# A nanobody against a DUF1311 domain-containing protein

An acidic protein surface poses a particular problem of recognition. Its carboxylates and exposed backbone groups are well solvated, and a binder must replace the water it displaces while fitting the nonpolar patches between them. The target here, a DUF1311 domain-containing protein from Rhizobiaceae, offered such a site across its helices and adjoining loops. All structures and binding effects described here were computed, and would need confirmation by experiment.

Target sequence: MSESTAATRALIFALLAAPLLAGAQTAHAASFDCNKPDLAADEQAICQTPALNDMDVKMVTTFDLLSGLLAMGARGSLQDQQIAWLTKRGECGADLDCLTTAYVARMADLAKVYDGLQRPQ

Starting nanobody: QVQLVESGGGLVQSGDSLRLSCTASGRSIRKYNMGWYRQAPGKRRELVADITSKRYIYYADSVKGRFTISRDNTKDTVYLQMNSLKPEDTAVYYCNARDPATREDYWGKGTQVTVSS

Co-folded model of the target and the binder:
Amino acid sequence: MSESTAATRALIFALLAAPLLAGAQTAHAASFDCNKPDLAADEQAICQTPALNDMDVKMVTTFDLLSGLLAMGARGSLQDQQIAWLTKRGECGADLDCLTTAYVARMADLAKVYDGLQRPQ
Amino acid sequence: QVQLVESGGGLVQSGDSLRLSCTASGRSIRKYNMGWYRQAPGKRRELVADITSKRYIYYADSVKGRFTISRDNTKDTVYLQMNSLKPEDTAVYYCNARDPATREDYWGKGTQVTVSS
Repeated sequence: MSESTAATRALIFALLAAPLLAGAQTAHAASFDCNKPDLAADEQAICQTPALNDMDVKMVTTFDLLSGLLAMGARGSLQDQQIAWLTKRGECGADLDCLTTAYVARMADLAKVYDGLQRPQ
Repeated sequence: QVQLVESGGGLVQSGDSLRLSCTASGRSIRKYNMGWYRQAPGKRRELVADITSKRYIYYADSVKGRFTISRDNTKDTVYLQMNSLKPEDTAVYYCNARDPATREDYWGKGTQVTVSS
């Protein structure tokens, strides 16, 4: 039976199995569960700051869509980039400027991946 | 592997101070985000203070101005100075080391802090 790579998605989201696209979802923190015990400092700041929460929702939504569009090798690279970026986000702790900069940079990188799909060959 | 050992807990009076220490062995703490969590009976474990590998510092609102976190990477030790203690600070305090690259957590066994009125 199928055992699709739940481990990779579990590293980032239990919510990846819920394919609802929502711009202003109140489920909060699309990349992690804001109700889980032992939230780290970056996770607490994201849950408590609407602008950061919105960026996280946009980031995860964009990442999920691109992951579905890419071939297996490119999808693996995208996942590796996501893990590296999450490391950088974690190093910010709860510093809002650091976190905002991290999300802006990640969205720019994801936009470049998307642009690569649309370029003429 | 990282092993974490907390010390410095005890029974004190309201208004007193305590200093918790958490010493790591097995690996340097330099790359880890280090934190103190606490859990009172019947409550969820909550983050009290955190200091990242890049030295960003966080405090929970309930402890701001009273608690100070610091780290000494040469001694592989993280400290929590707790001043003006209140009965609501009563909890088991846990040291945490989190690798920001792998997201692995390492936890100490905890040290009891009890503040009587």

Residues are numbered sequentially along each chain, not by an antibody scheme. In the starting model, the binder's framework residues Tyr37, Arg44, Arg45, Leu47 and Trp107 met the target loop running from Asn35 to Ala41. Among the binder's complementarity-determining regions (CDRs), CDR1 touched target Gly90, CDR2 lay mainly along Glu91 to Cys98, and CDR3 reached Ala40, Glu43 and Thr87. Each trial made a substitution in the best design so far, the incumbent.

## Trial 1: P100T

Binding-wise, the P100T variant was predicted to be essentially unchanged. Pro100 in CDR3 had rested against target Thr87, and threonine kept that contact while also reaching Gly90. Another compact residue apparently served as well as the ring, and proline stayed.

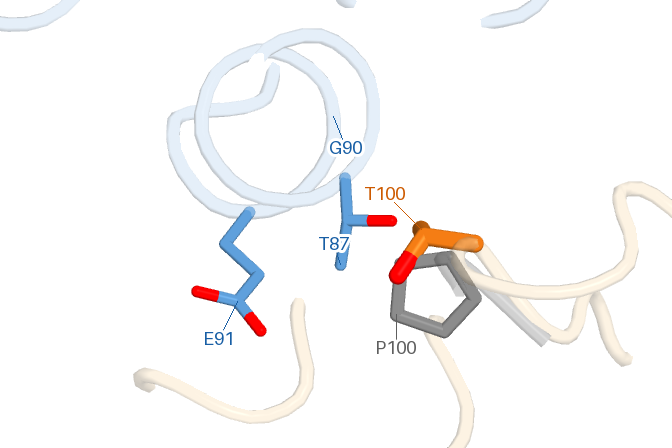
P100T beside target Thr87, Gly90 and Glu91, with the old side chain gray, the new one orange and target residues blue. Each close-up shows one of several predicted models, with close polar atoms joined by dashes; the text follows the consensus of the predictions, so the two can differ.

## Trial 2: S53K

Variant S53K behaved in the model as a compromised binder. Ser53 in CDR2 had only grazed target Glu91. Lysine might have paired with that carboxylate, but the variant could not be placed reliably on the target, perhaps because the position did not suit a long side chain.

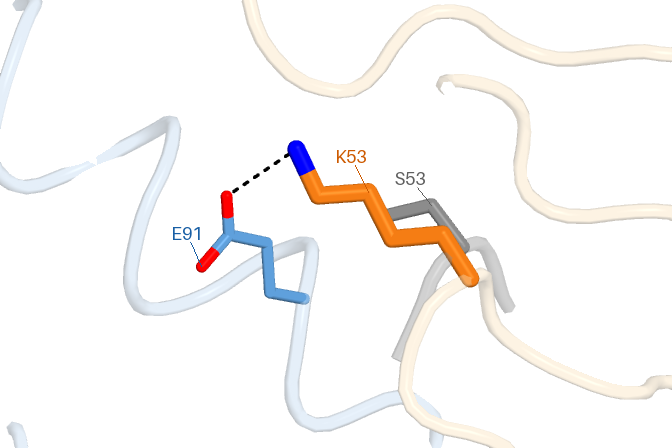
S53K near target Glu91.

## Trial 3: D105N

D105N was likely an improvement, according to the prediction, and became the incumbent. Neither aspartate nor asparagine at this CDR3 position made a lasting contact with the target, while binder Pro100 lost its contact with target Thr87. Removing a negative charge may have eased the approach to an acidic surface, but the contacts did not explain the gain.

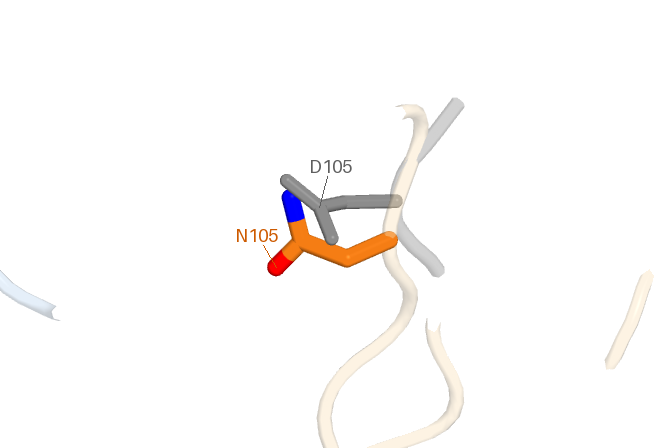
D105N, with no target residue close enough to draw.

## Trial 4: D50F

Of the incumbent and the D50F variant, the better predicted binder was the incumbent, by a wide margin. Asp50 in CDR2 had sat against target Ala41. Phenylalanine is ordinarily a good partner for a methyl group, but no dependable complex emerged, suggesting too little room for the ring.

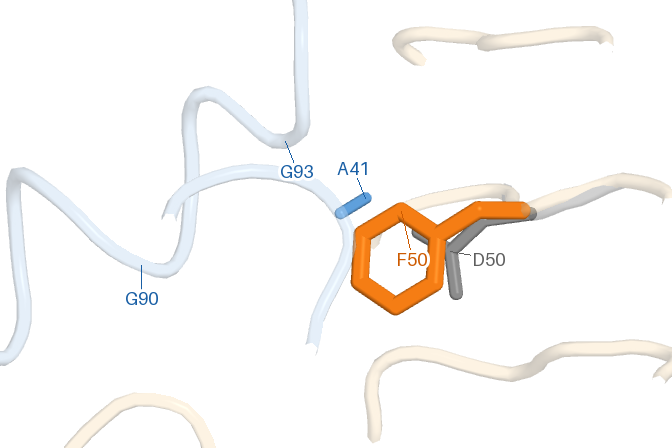
D50F laid onto the earlier design's pose, with target Ala41, Gly90 and Gly93.

## Trial 5: K54S

The K54S substitution compromised predicted affinity for the target. Lys54 in CDR2 had lain against target Glu91, whereas serine made no persistent contact. Binder Thr52 also lost its hold on Glu91, and a new salt bridge from binder Arg98 to target Asp42 did not compensate. Lysine's reach, and possibly its charge, seemed to matter.

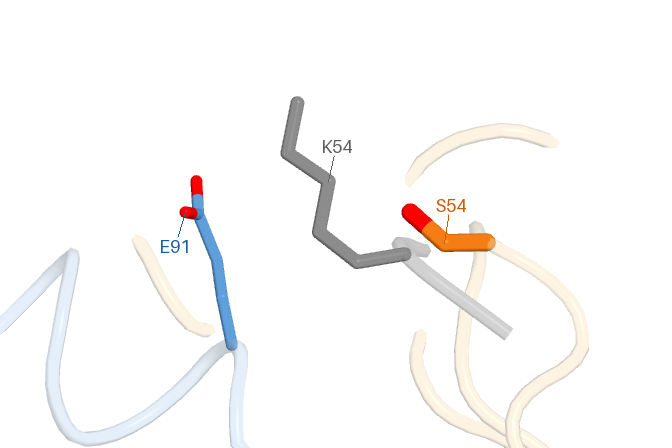
K54S near target Glu91.

## Trial 6: T52H

In computed binding, the T52H variant was severely impaired. Thr52 in CDR2 had nestled against target Glu91 and hydrogen-bonded to its backbone. With histidine the binding mode became uncertain, probably because an imidazole could not fit where a small hydroxyl-bearing side chain had approached the main chain.

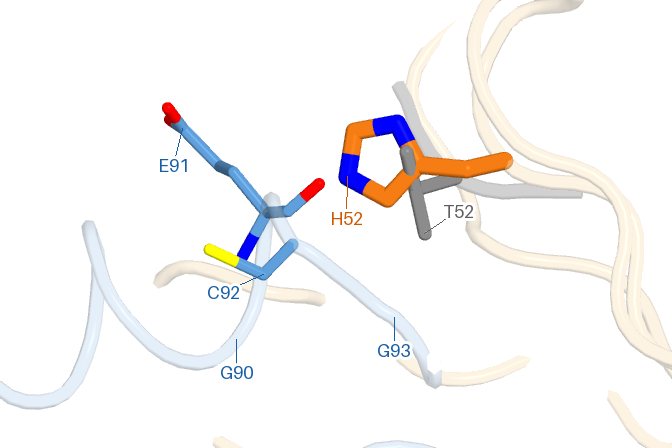
T52H with target Gly90, Glu91, Cys92 and Gly93.

## Trial 7: Y56W

Variant Y56W behaved as a weaker binder in the prediction. Tyr56 in CDR2 had spanned target Cys92, Asp95 and Cys98, but tryptophan retained only Cys98. Binder Thr52 let go of target Glu91, although binder Arg98 gained salt bridges to target Asp42 and Glu43. The larger ring system appeared to match this patch less well.

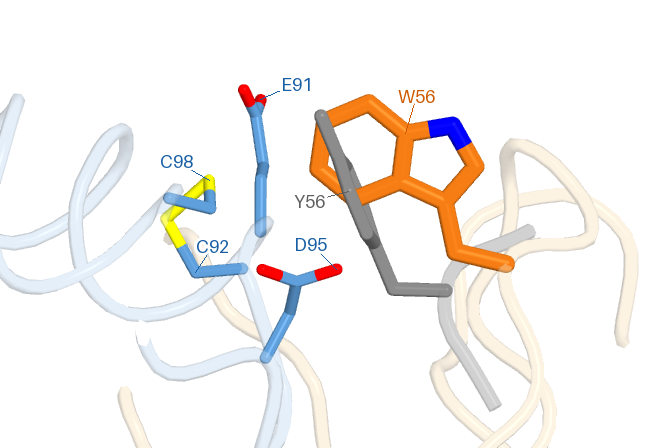
Y56W with target Glu91, Cys92, Asp95 and Cys98.

## Trial 8: Y58N

Y58N was likely a wash in modelled binding, and the incumbent stood. Tyr58 in CDR2 had hydrogen-bonded to target Gln44 and touched Ala94, and asparagine kept only the latter contact. The backbone of binder Leu47 bonded to Gln44 instead, which may have offset the loss, while binder Thr52 parted from target Glu91.

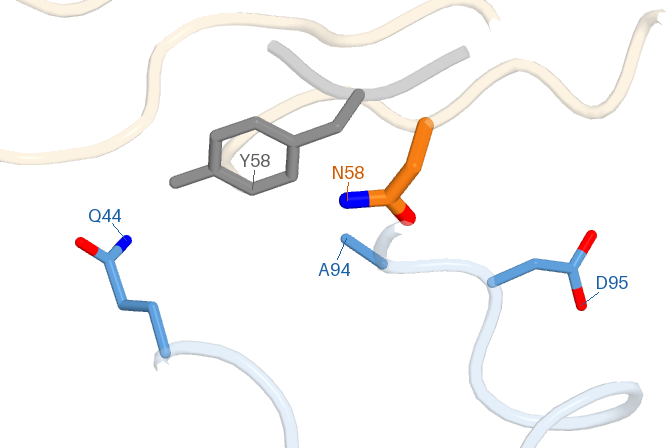
Y58N with target Gln44, Ala94 and Asp95.

## Trial 9: P100E

Between the incumbent and the P100E variant, the computation favored the incumbent. Binder Pro100, by then resting against target Gly90 and Glu91, gave way to a glutamate that lost those contacts and lay near target Asp42. Repulsion between the carboxylates, together with the lost packing, plausibly accounted for the decline.

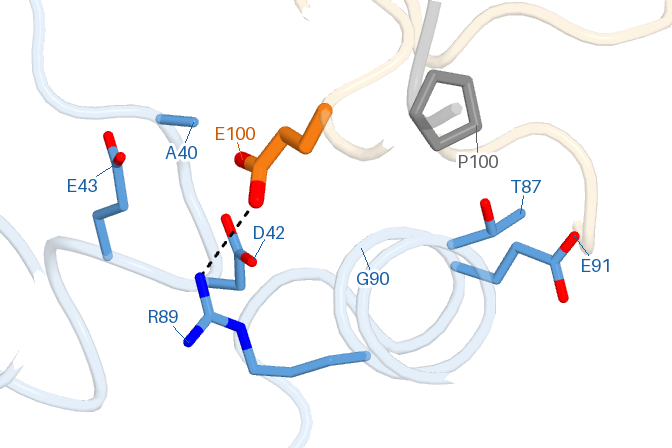
P100E with target Ala40, Asp42, Glu43, Thr87, Arg89, Gly90 and Glu91.

## Trial 10: P100W

The P100W substitution sharply reduced predicted affinity. Where binder Pro100 had fitted against target Gly90 and Glu91, tryptophan left the complex without a well-defined arrangement. Since threonine had been tolerated earlier, bulk was a likelier cause than loss of the proline ring.

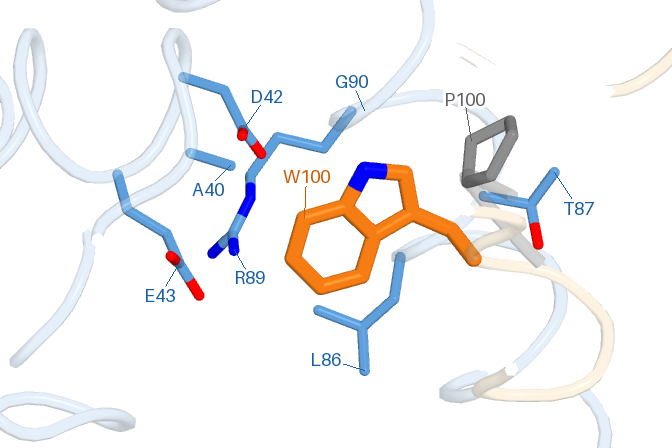
P100W with target Ala40, Asp42, Glu43, Leu86, Thr87, Arg89 and Gly90.

## Trial 11: K54Y

Binding-wise, the K54Y variant was predicted to be greatly impaired. It replaced the binder lysine lying against target Glu91, and no trustworthy placement was found. With the serine result, this suggested that the position needed a long, flexible or positive side chain, and that size alone would not do.

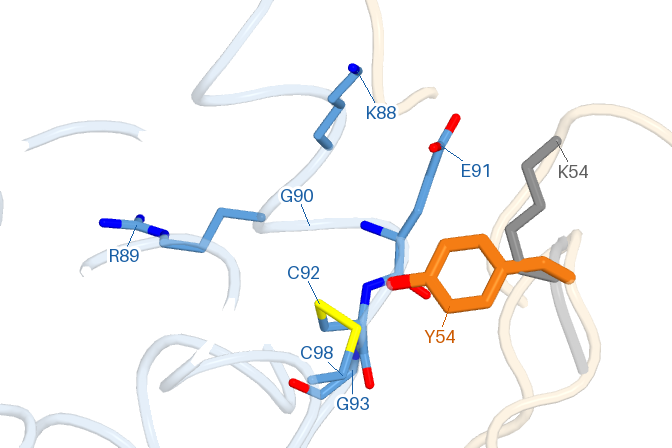
K54Y laid onto the earlier design's pose, with target Lys88 through Gly93 and Cys98.

## Trial 12: N33S

Variant N33S behaved as an improved binder in the model and became the incumbent, retaining D105N. Asn33 in CDR1 had hydrogen-bonded to the backbone of target Gly90, which serine merely brushed. Binder Arg98, however, gained a salt bridge to target Glu43, binder Pro100 regained target Thr87, and binder Arg103 was no longer close to the like charge of target Arg89. The smaller residue may have let CDR3 settle more favorably, outweighing both the lost bond and another from binder Arg44 to target Lys36.

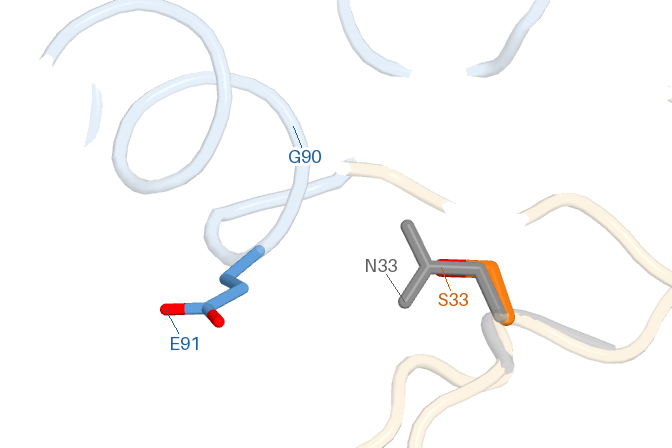
N33S beside target Gly90 and Glu91.

## Trial 13: S53E

S53E was likely a major setback for predicted binding. Binder Ser53 had lightly touched target Glu91, and glutamate yielded no credible docked structure. Charge repulsion may have contributed, but lysine had also fared poorly here, so a preference for a small neutral residue better fitted both results.

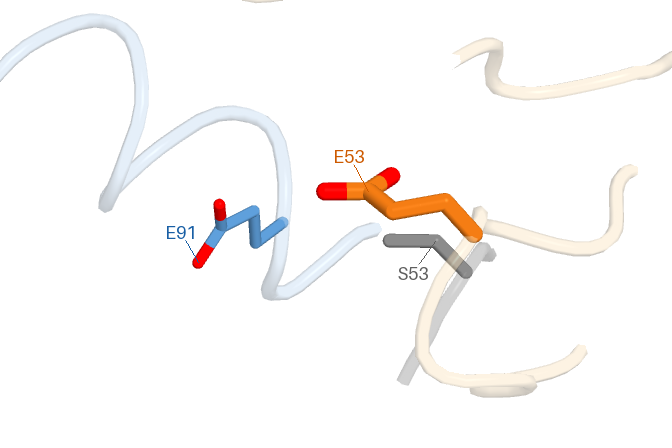
S53E near target Glu91.

## Trial 14: Y58G

Of the incumbent and the Y58G variant, neither was clearly the better predicted binder, so tyrosine remained. Glycine gave up the hydrogen bond to target Gln44 and only skimmed Ala94 and Asp95. The backbone of binder Leu47 again took up Gln44, and binder Asp50 reached target Gly93 and bonded to the Ala94 backbone. These gains seemingly balanced the losses, which included binder Thr52 against target Glu91 and binder Tyr37 against target Asp38.

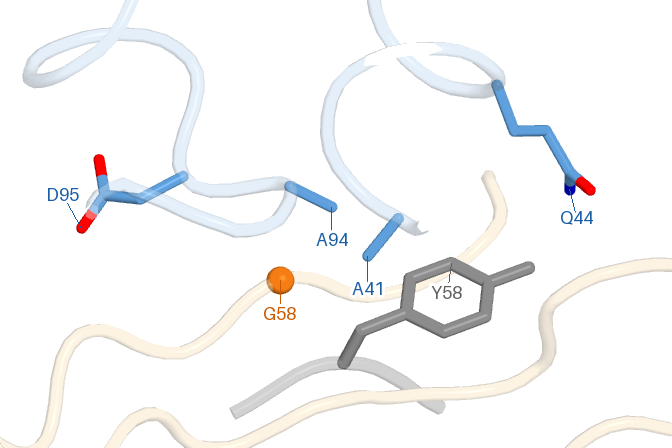
Y58G with target Ala41, Gln44, Ala94 and Asp95.

## Trial 15: Y56R

The Y56R substitution severely compromised computed affinity. Like binder Tyr56, arginine touched target Cys92 and Cys98, and it added a hydrogen bond to the Glu91 backbone, but it lost Asp95. The contacts hardly explained so large a fall, though a flexible, charged chain may have been a poor cover for the cysteines.

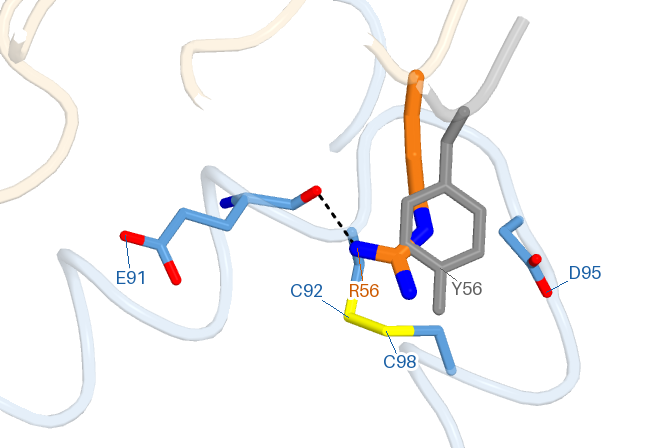
Y56R with target Glu91, Cys92, Asp95 and Cys98.

## Trial 16: R30S

In modelled binding, the R30S variant was improved, and it became the incumbent with D105N and N33S retained. Neither residue at this CDR1 position engaged the target consistently, so the contacts offered no explanation. An indirect effect on loop conformation was possible.

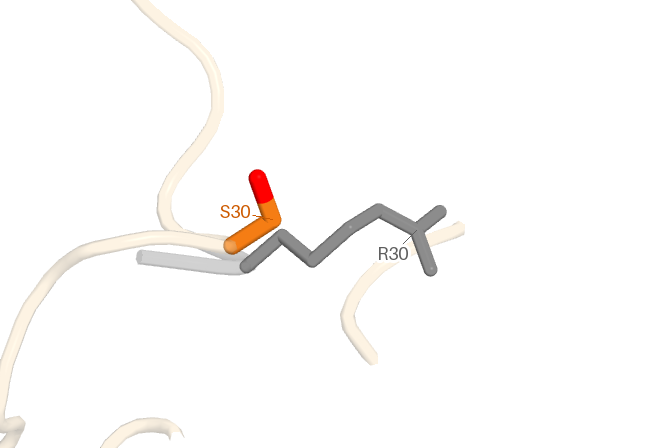
R30S, with no target residue close enough to draw.

## Trial 17: Y56S

Variant Y56S was predicted to behave as a far poorer binder. Serine made only glancing contact with target Cys92 and Asp95, and lost the Cys98 contact that binder Tyr56 had provided. The salt bridge from binder Arg45 to target Asp38 also disappeared, as did the hydrogen bond from binder Thr52 to target Glu91. Tyrosine's shape evidently suited this patch better than the larger, charged or smaller alternatives.

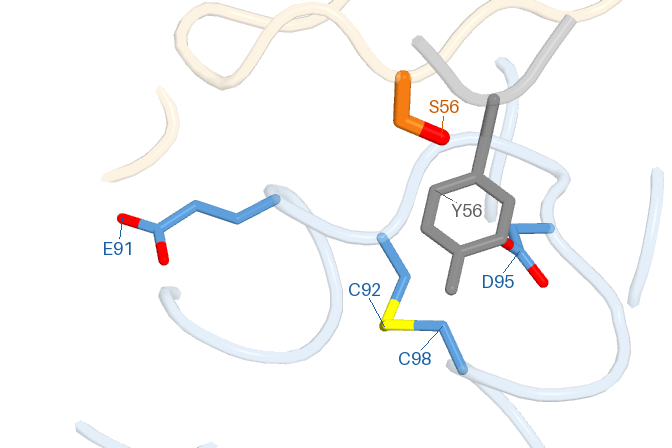
Y56S with target Glu91, Cys92, Asp95 and Cys98.

## The resulting design

The best design overall carried R30S, N33S and D105N. It was predicted to bind far better than the starting nanobody, with a confidently modelled interface.

Final sequence: QVQLVESGGGLVQSGDSLRLSCTASGRSISKYSMGWYRQAPGKRRELVADITSKRYIYYADSVKGRFTISRDNTKDTVYLQMNSLKPEDTAVYYCNARDPATRENYWGKGTQVTVSS

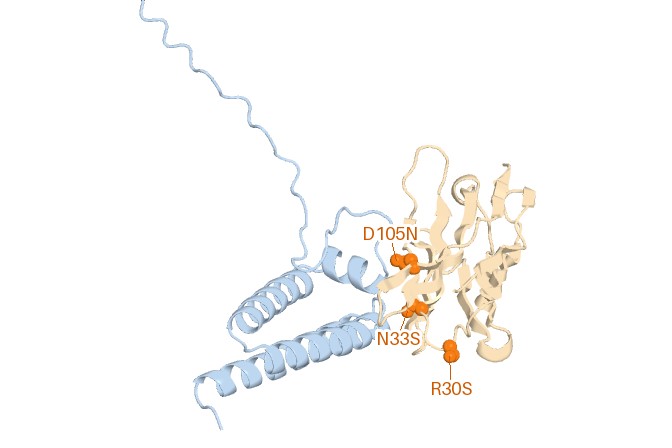
The final complex, with the target pale blue, the binder pale orange and side chains that differ from the start as orange spheres.

## What the target asked of a binder

The predictions favored preserving CDR2's close fit: Tyr56 across target Cys92, Asp95 and Cys98, Lys54 and a compact Thr52 against target Glu91, a small neutral Ser53, and Asp50 rather than a bulky ring beside target Ala41. Binder position 58 was permissive, and position 100 suited a compact, uncharged residue near target Thr87 and Gly90.

In the final model, the binder's Tyr37, Arg45 and Trp107 gathered around target Asp38, Arg44 bonded to the target's Asn35 backbone, Leu47 met target Ala41, and Arg98 paired with target Glu43. None of these binder positions was varied, so their importance remained an inference.

The predicted gains came from the periphery, with serine at binder positions 30 and 33 and asparagine at 105. The predictions disfavored large rings at binder positions 50, 52, 54 and 100, long charged chains at 53, an acid at 100, shortening Lys54, and every replacement tried for Tyr56.